The target is a DUF6907 domain-containing protein from Streptomyces: MTARTVSIETSDHGTVEVPEPAWCTGAAHPDGVERDAIAHTGPTINVMADTERGPRRLLELLLWADAFPTPANRHGDAVYVAVQLLDGDYFGYDVTGLDGLAADLLEAAGRVRYMARRLAVENRGGDR

The starting binder is a nanobody: QVQLVESGGGSVQAGGSLRLSCAASGSGYFPVLMGWYRQAPGKQRELVAAIKFRGGTRYADFVKGRFTISRDNAKNTVYLQMNSLKPEDTAVYYCKANAFRISGQPELDEYWGQGTQVTVSS

Predicted structure:
């Protein structure tokens, strides 16, 4: 048996059993929670940038899954990636959304590289 | 720390409509589930409607299609459109959020608004 279940005491539906994916840390299904809020979350992945004031977080990503999807949920939304951009706002991304984010980050990297080359030119020019 | 601010309550004649709003604020929290509960005098607080981060909804049986919960992702605000109101809907309506703190010790907590009064006259 490669899949497992966990028992969670809910505040509103007694004890429930939910399948637990291998990537789940358990942090989003404590006892005493509303059944509809029970979820699975993976470990966080942090994307950092070095600065003169130390490392700064550019974005934070984690797998997320509602344990009890409501009947109105779209079928493909059961598992997604939650992404924190800068100030702590979170957004949900599916595969297509993550591909788009990756494309945006690649474009941003190109713009940063352009500025690095511009700076190198200015520094060789001395007084420009 | 999540803070929830309700608005839109008031008095209306039976058969009328009201729209409640709940704006959530706070950083470092992921609002997994938001919803509305109500409490009439002498009664227990009861679920009215809830909406998940990705839009899945649940309604109490007494709603019977009269209320609609929705979410504006850009404003981090949840709405309850209440139509065909009855005197039995008179109660204080509370916004609730279950929000996951990611930094520090990750944990899922619940947060409540202050409540907004809805009064439906016969």
């Amino acid at each position: 048996m490669t899949a497992r279940t966990v028992s969670i005491e809910t505040s509103d539906h007694g004890t429930v059993e939910v399948p637990e994916p291998a990537w789940c840390t358990g942090a989003a299904h404590p006892d005493g929670v509303e059944r509809d809020a029970i979820a699975h979350t993976g470990p966080t992945i942090n994307v950092m940038a070095d600065t003169e004031r130390g490392p700064r977080r550019l974005l934070e990503l984690l797998l997320w899954a509602d344990a009890f999807p409501t009947p109105a949920n779209r079928h493909g939304d059961a598992v997604y990636v939650a992404v924190q951009l800068l100030d702590g706002d979170y957004f949900g991304y599916d595969v297509t959304g993550l591909d788009g984010l990756a494309a945006d980050l690649l474009e941003a990297a190109g713009r940063v590289r352009y500025m690095a080359r511009r700076l190198a030119v200015e520094n060789r020019g001395g007084d420009r | 720390q999540v803070q929830l601010v309700e608005s839109g309550g008031g008095s209306v004649q039976a058969g009328g409509s009201l729209r409640l709003s709940c704006a959530a604020s706070g950083s470092g929290y992921f609002p997994v589930l938001m919803g509305w509960y109500r409490q009439a005098p002498g009664k227990q607080r009861e679920l009215v409607a809830a909406i998940k981060f990705r839009g899945g909804t649940r309604y109490a049986d007494f709603v019977k299609g009269r209320f609609t919960i929705s979410r504006d992702n850009a404003k981090n605000t949840v709405y309850l459109q209440m139509n065909s109101l009855k005197p039995e809907d008179t109660a204080v309506y509370y916004c609730k959020a279950n929000a996951f703190r990611i930094s520090g010790q990750p944990e899922l907590d619940e947060y409540w608004g202050q409540g907004t009064q809805v009064t439906v006259s016969s």

The site spans target strands bearing Leu62, Trp64 and Tyr80, a short helix at Arg35 to Ala37, and neighboring loops. Numbering runs sequentially along each chain, not by an antibody scheme, and edits are always in the binder. All structures and outcomes here are computed, not measured.

## Mutant 1: Arg54Met

Arg54, in CDR2, has no assignable partners because the starting design cannot be placed reliably. In the Arg54Met variant, predicted binding is stronger than at the start. Met54 rests against target Tyr80 and Gly92, a patch that probably prefers a greasy side chain to a charged one. The edit is kept.

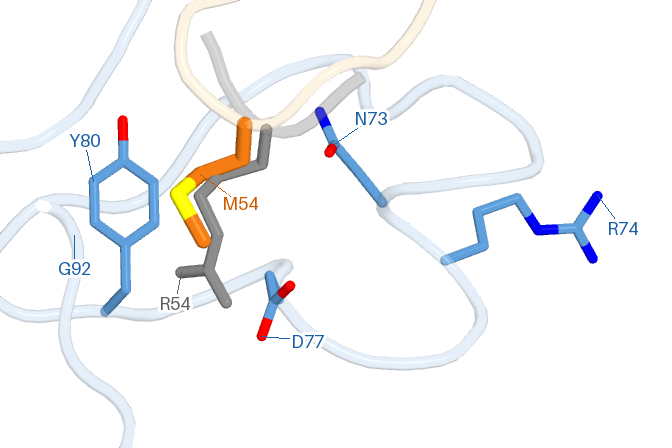
Arg54Met near target Tyr80 and Gly92, with the old side chain gray, the new one orange and target residues blue. Dashes in these pictures mark polar contacts in a single prediction; the text follows the consensus of the predictions, so the two can differ.

## Mutant 2: Val32Asp

Val32, in CDR1, touches target Trp64. With Val32Asp, affinity will probably stay about the same. Asp32 still reaches Trp64 but brings a like charge near target Asp66. Contacts gained and lost elsewhere may cancel. Valine stays.

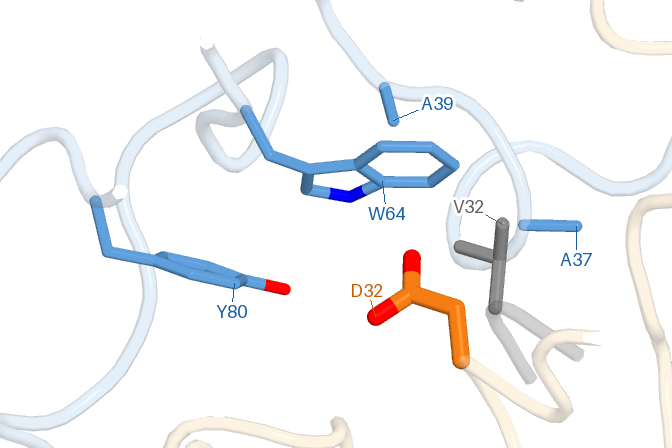
Val32Asp beside target Ala37 and Trp64.

## Mutant 3: Phe100Thr

Phe100, in CDR3, lies against target Ala27, Ala28, Thr41, Leu62 and Trp64. With Phe100Thr applied, binding is predicted to be reduced. The model no longer settles on a placement, perhaps because threonine is too small to cover this surface.

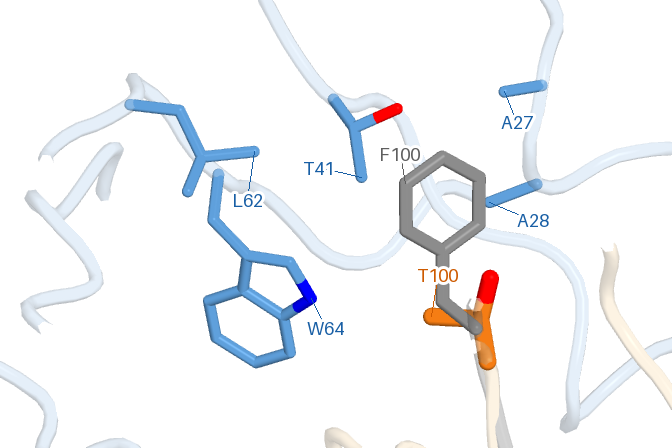
Phe100Thr among target Ala27, Ala28, Thr41, Leu62 and Trp64.

## Mutant 4: Phe30Ile

Phe30, in CDR1, contacts target Trp64, Tyr80, Ala82 and Tyr90. The sequence containing Phe30Ile is predicted to bind far more tightly. Ile30 keeps Trp64 and Tyr90, while binder Phe53 shifts from target Tyr80 to Trp64 and binder Lys52 switches its salt bridge from target Asp66 to Asp36. A smaller hydrophobe seems to let both loops seat better. The edit is carried forward.

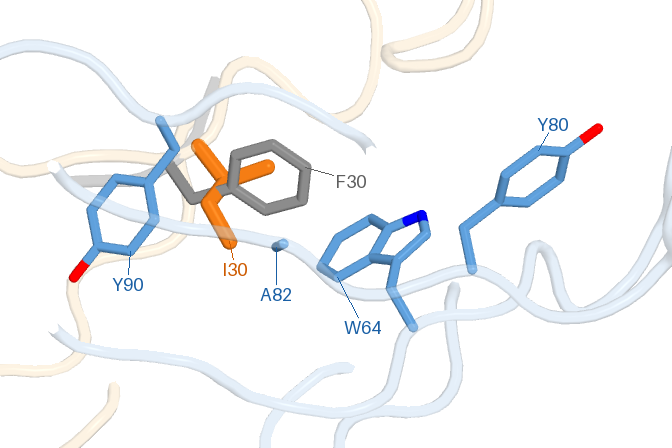
Phe30Ile among target Trp64, Tyr80, Ala82 and Tyr90.

## Mutant 5: Val32Trp

Val32 now sits against target Ala37 and Trp64. In the Val32Trp variant, modelled binding is far weaker than in the best design so far. Trp32 touches the same residues, but binder Lys52 loses its salt bridge and binder Phe53 leaves Trp64. The bulky indole probably pushes CDR2 away.

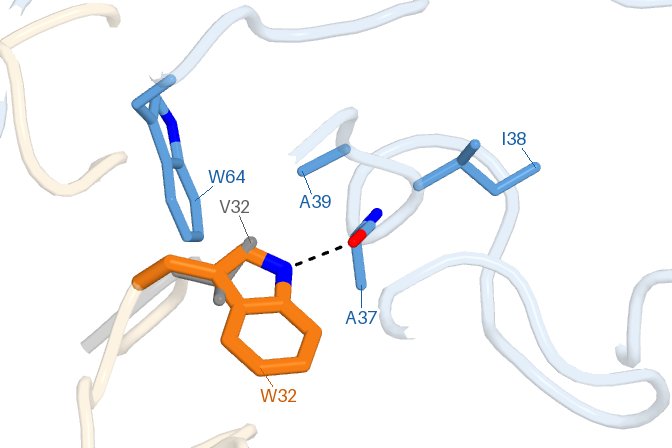
Val32Trp beside target Ala37 and Trp64.

## Mutant 6: Ile102Ala

Ile102, in CDR3, meets target Leu62 and Tyr90. With Ile102Ala, affinity is expected to increase. Ala102 retains only Leu62, and binder Lys52 loses a hydrogen bond. The contacts do not explain the gain, though relief of crowding is plausible. Alanine is adopted.

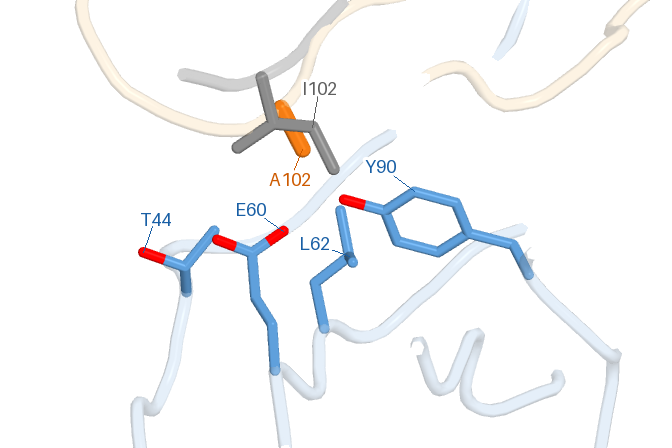
Ile102Ala near target Leu62 and Tyr90.

## Mutant 7: Tyr29Asp

Tyr29, in CDR1, only grazes target Tyr90. With Tyr29Asp applied, predicted binding is greatly reduced, and no reliable placement emerges. So light a contact cannot account for this. The ring may support the loop's shape, or the acidic target may repel aspartate.

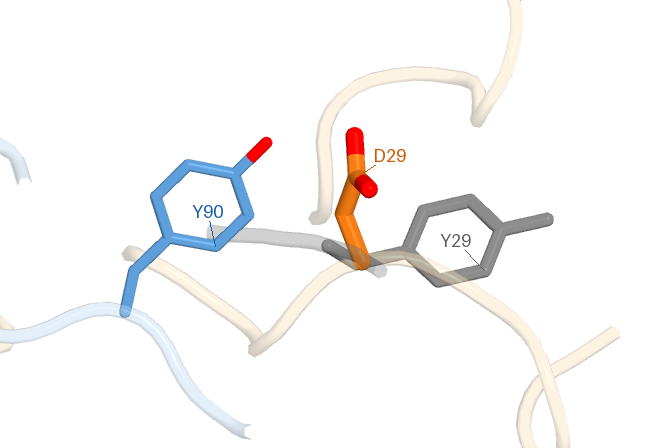
Tyr29Asp near target Tyr90, with the variant laid onto the earlier design's pose.

## Mutant 8: Gly28Asp

Gly28, in CDR1, brushes target Gln84, Gly88 and Tyr90. The sequence containing Gly28Asp is modelled to bind about as tightly. Asp28 forms a salt bridge with target Arg57 and a hydrogen bond to Gln84, but nearby target Asp87 may offset both. Glycine remains.

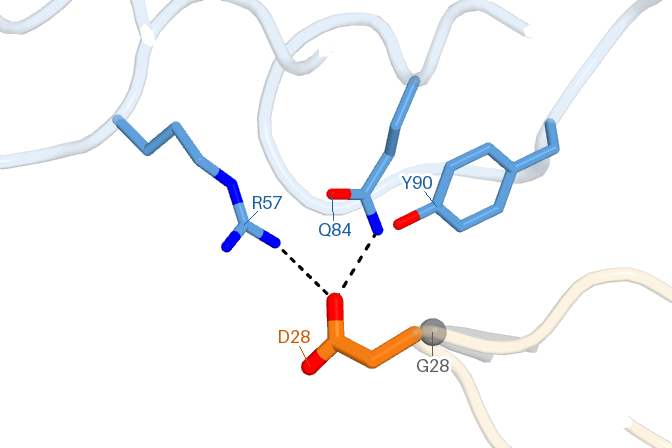
Gly28Asp near target Arg57, Gln84 and Tyr90.

## Mutant 9: Lys52Asn

Lys52, in CDR2, touches target Asp66, forms a salt bridge with Asp36 and hydrogen-bonds to the Phe68 backbone. In the Lys52Asn variant, predicted binding is about as strong as in the best design so far. Asn52 lies against Asp66 and Phe68 without the salt bridge. A new hydrogen bond from the binder's Met54 backbone to Asp66 may compensate. Lysine is retained.

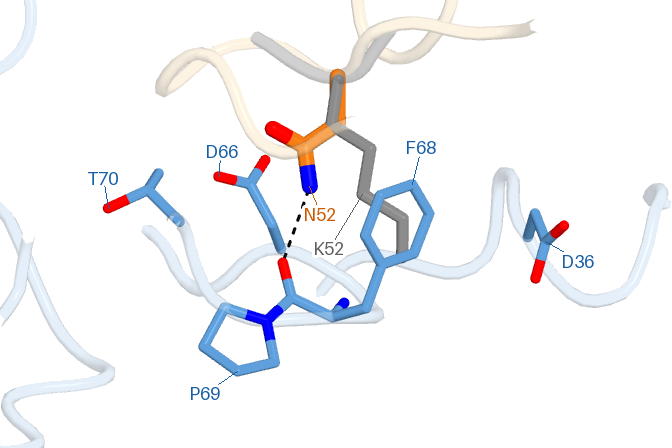
Lys52Asn near target Asp36, Asp66 and Phe68.

## Mutant 10: Phe100Trp

Phe100 currently covers target Ala27, Ala28 and Thr41. With Phe100Trp, affinity will probably decrease. Trp100 adds target Leu62, but binder Ala102 loses that residue and binder Leu108 loses target Val33. The larger ring appears to displace its own neighbors.

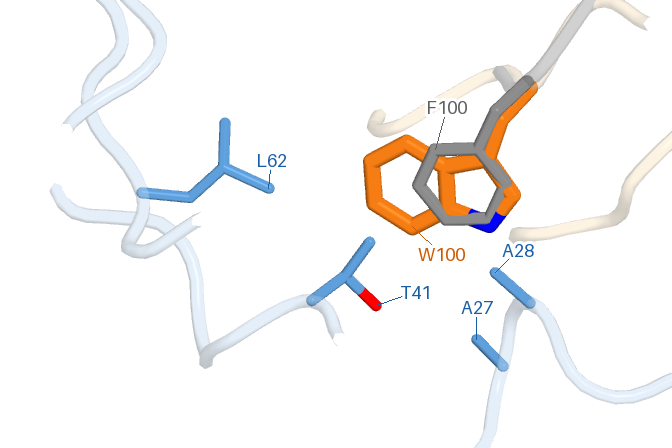
Phe100Trp among target Ala27, Ala28, Thr41 and Leu62.

## Mutant 11: Ile30Asp

Ile30 nestles among target Leu62, Trp64 and Tyr90. With Ile30Asp applied, computed binding is sharply reduced. The binder has no dependable position, consistent with the cost of burying a charge among hydrophobic side chains.

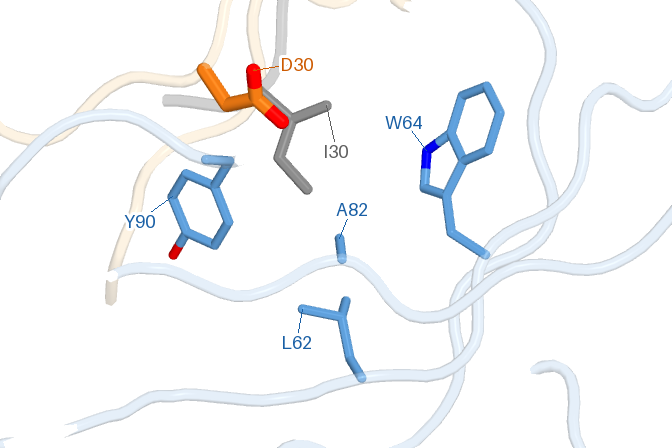
Ile30Asp near target Leu62, Trp64 and Tyr90, with the variant laid onto the earlier design's pose.

## Mutant 12: Ala102Tyr

Ala102 touches target Leu62. The sequence containing Ala102Tyr is predicted to bind more loosely. Tyr102 meets target Thr44 instead, and new CDR1 contacts with target Gly88 do not make up the difference. Since alanine also outranks isoleucine, space beside Leu62 is probably limited.

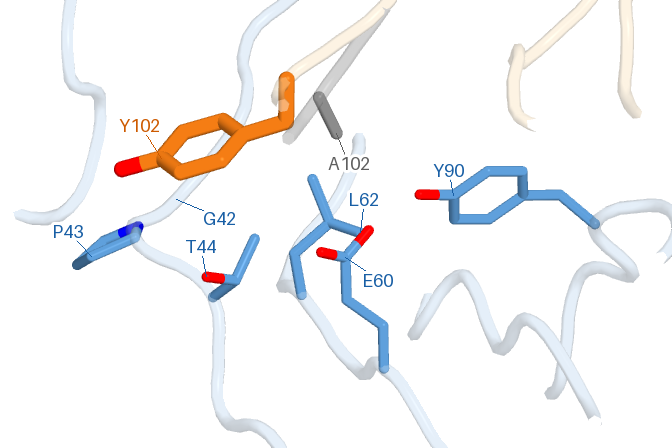
Ala102Tyr near target Thr44 and Leu62.

## Mutant 13: Met54Gly

Met54 lies on target Tyr80 and Gly92. In the Met54Gly variant, modelled binding is weaker than in the best design so far. The Gly54 backbone hydrogen-bonds to Tyr80, and binder Phe53 moves against that ring. Neither seems to replace methionine's nonpolar cover.

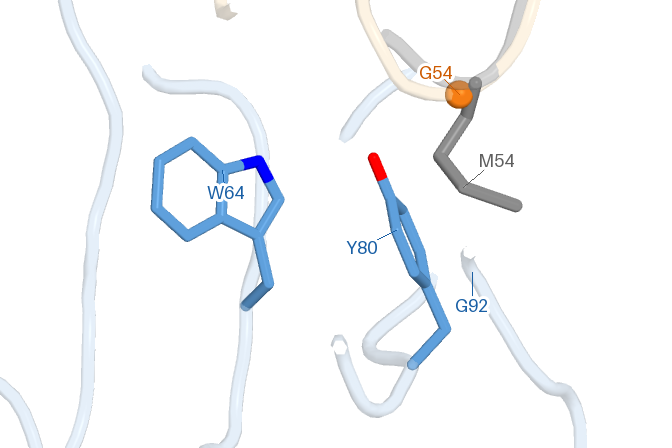
Met54Gly beside target Tyr80 and Gly92.

## Mutant 14: Asn98Tyr

Asn98, in CDR3, contacts target Ala37. With Asn98Tyr, affinity is expected to increase. Tyr98 spreads across target Val33, Glu34 and Ala37 and hydrogen-bonds to the Glu34 backbone, although binder Leu108 gives up Val33. Tyrosine probably suits this spot by pairing a broad ring with a polar tip. This becomes the best design so far.

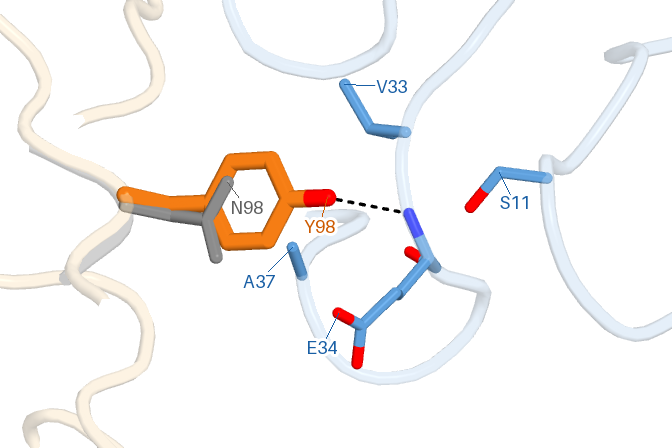
Asn98Tyr near target Val33, Glu34 and Ala37.

## Mutant 15: Ile30Pro

Ile30 still engages target Leu62, Trp64 and Tyr90. With Ile30Pro applied, binding is predicted to be greatly reduced. Pro30 reaches only Tyr90, binder Ser27 loses its hydrogen bond to the target Asp87 backbone, and binder Lys52 loses its salt bridge. Proline likely underfills the space and distorts CDR1.

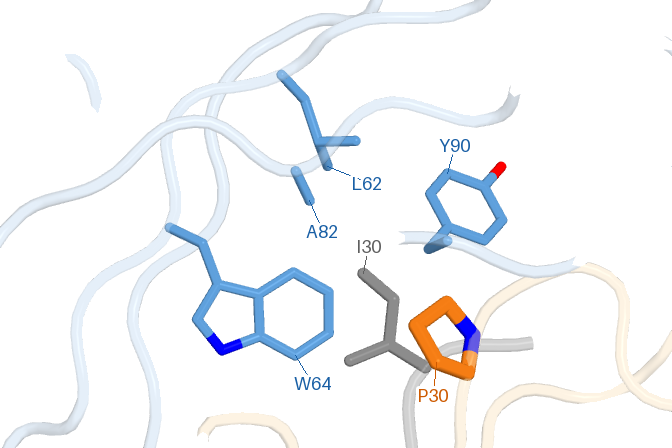
Ile30Pro among target Leu62, Trp64 and Tyr90.

## Mutant 16: Leu108Glu

Leu108, in CDR3, leans on target Pro30. The sequence containing Leu108Glu is predicted to bind far more loosely. Glu108 finds no lasting partner, and binder Lys52 loses its hydrogen bond to the target Asp36 backbone. Trading a nonpolar contact for negative charge against an acidic target may be the cause.

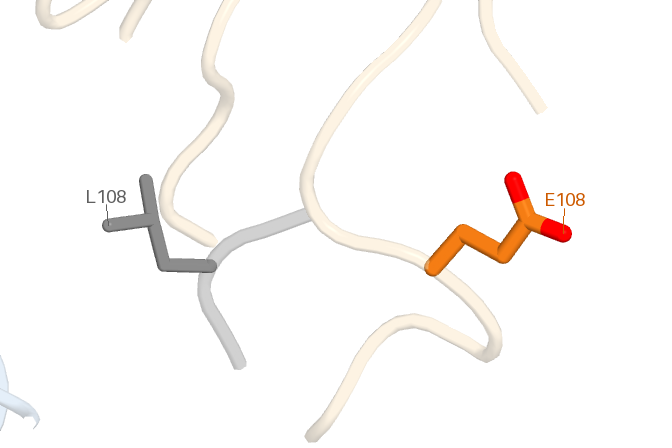
Leu108Glu with the old binder laid onto the new pose and no target residue close enough to draw.

## Mutant 17: Phe100Tyr

Phe100 rests on target Ala27, Ala28 and Thr41. In the Phe100Tyr variant, computed binding is about as strong as in the best design so far. Tyr100 preserves these contacts and hydrogen-bonds to Thr41, which may only repay the hydroxyl's loss of water. Phenylalanine stays.

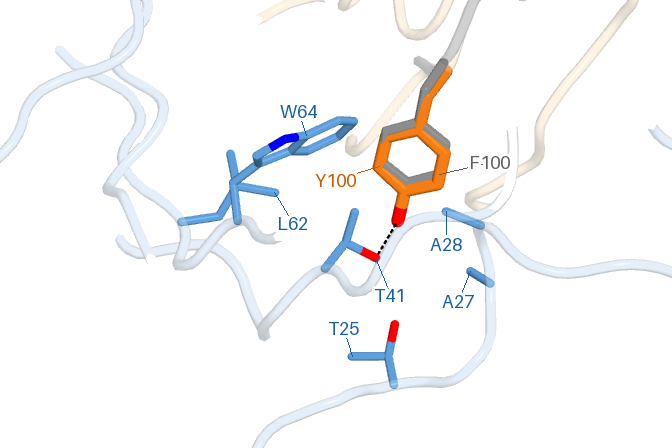
Phe100Tyr among target Ala27, Ala28 and Thr41.

## Mutant 18: Gly26Thr

Gly26, in CDR1, skims target Asp89. With Gly26Thr, affinity will probably stay put. Thr26 is just as peripheral, and a new backbone hydrogen bond between binder Gly28 and target Gly88 brings no evident benefit. The edit is not kept.

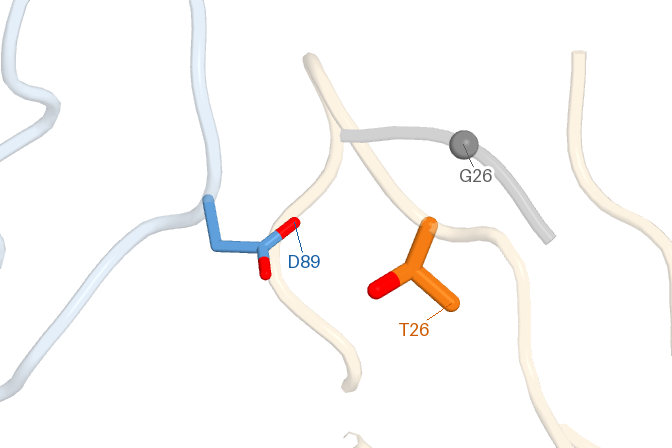
Gly26Thr near target Asp89, with the old binder laid onto the new pose.

## The resulting design

The best design overall is mutant 14, carrying Phe30Ile/Arg54Met/Asn98Tyr/Ile102Ala: QVQLVESGGGSVQAGGSLRLSCAASGSGYIPVLMGWYRQAPGKQRELVAAIKFMGGTRYADFVKGRFTISRDNAKNTVYLQMNSLKPEDTAVYYCKAYAFRASGQPELDEYWGQGTQVTVSS

It has a confidently modelled interface and is predicted to bind far better than the start.

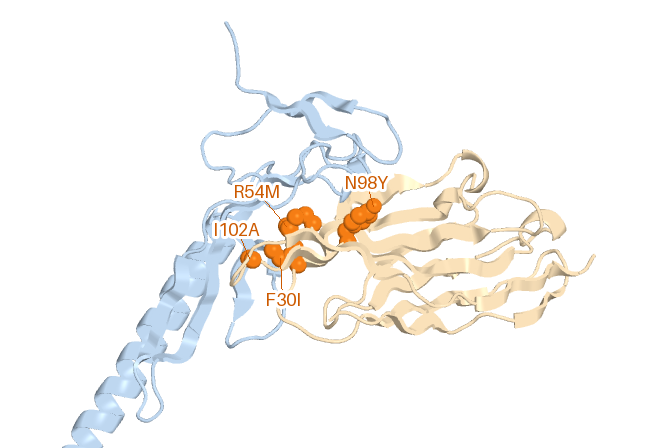
The whole final complex, with the target pale blue, the binder pale orange and side chains that differ from the start as orange spheres.

## What this target wants

The predictions favor well-fitted hydrophobic side chains over target Leu62, Trp64, Tyr80 and Tyr90. In the binder, that means isoleucine at 30, a compact residue at 32, methionine at 54 and alanine at 102, alongside Phe53. Beyond that patch, they favor phenylalanine or tyrosine at 100, tyrosine at 98 against target Val33 to Ala37, and leucine at 108. Tyr29 is worth keeping despite its light contact.

Binder Lys96 forms a salt bridge with target Glu34, and binder Lys52 and Arg58 with target Asp36. Only Lys52 was varied, and it appears replaceable. Extra polar bonds from positions 28 and 100 bring no clear predicted gain.

The predictions argue against acidic residues at binder positions 29, 30 and 108, proline at 30, excess bulk at 30, 32, 100 and 102, and shrinking 54 to glycine or 100 to threonine.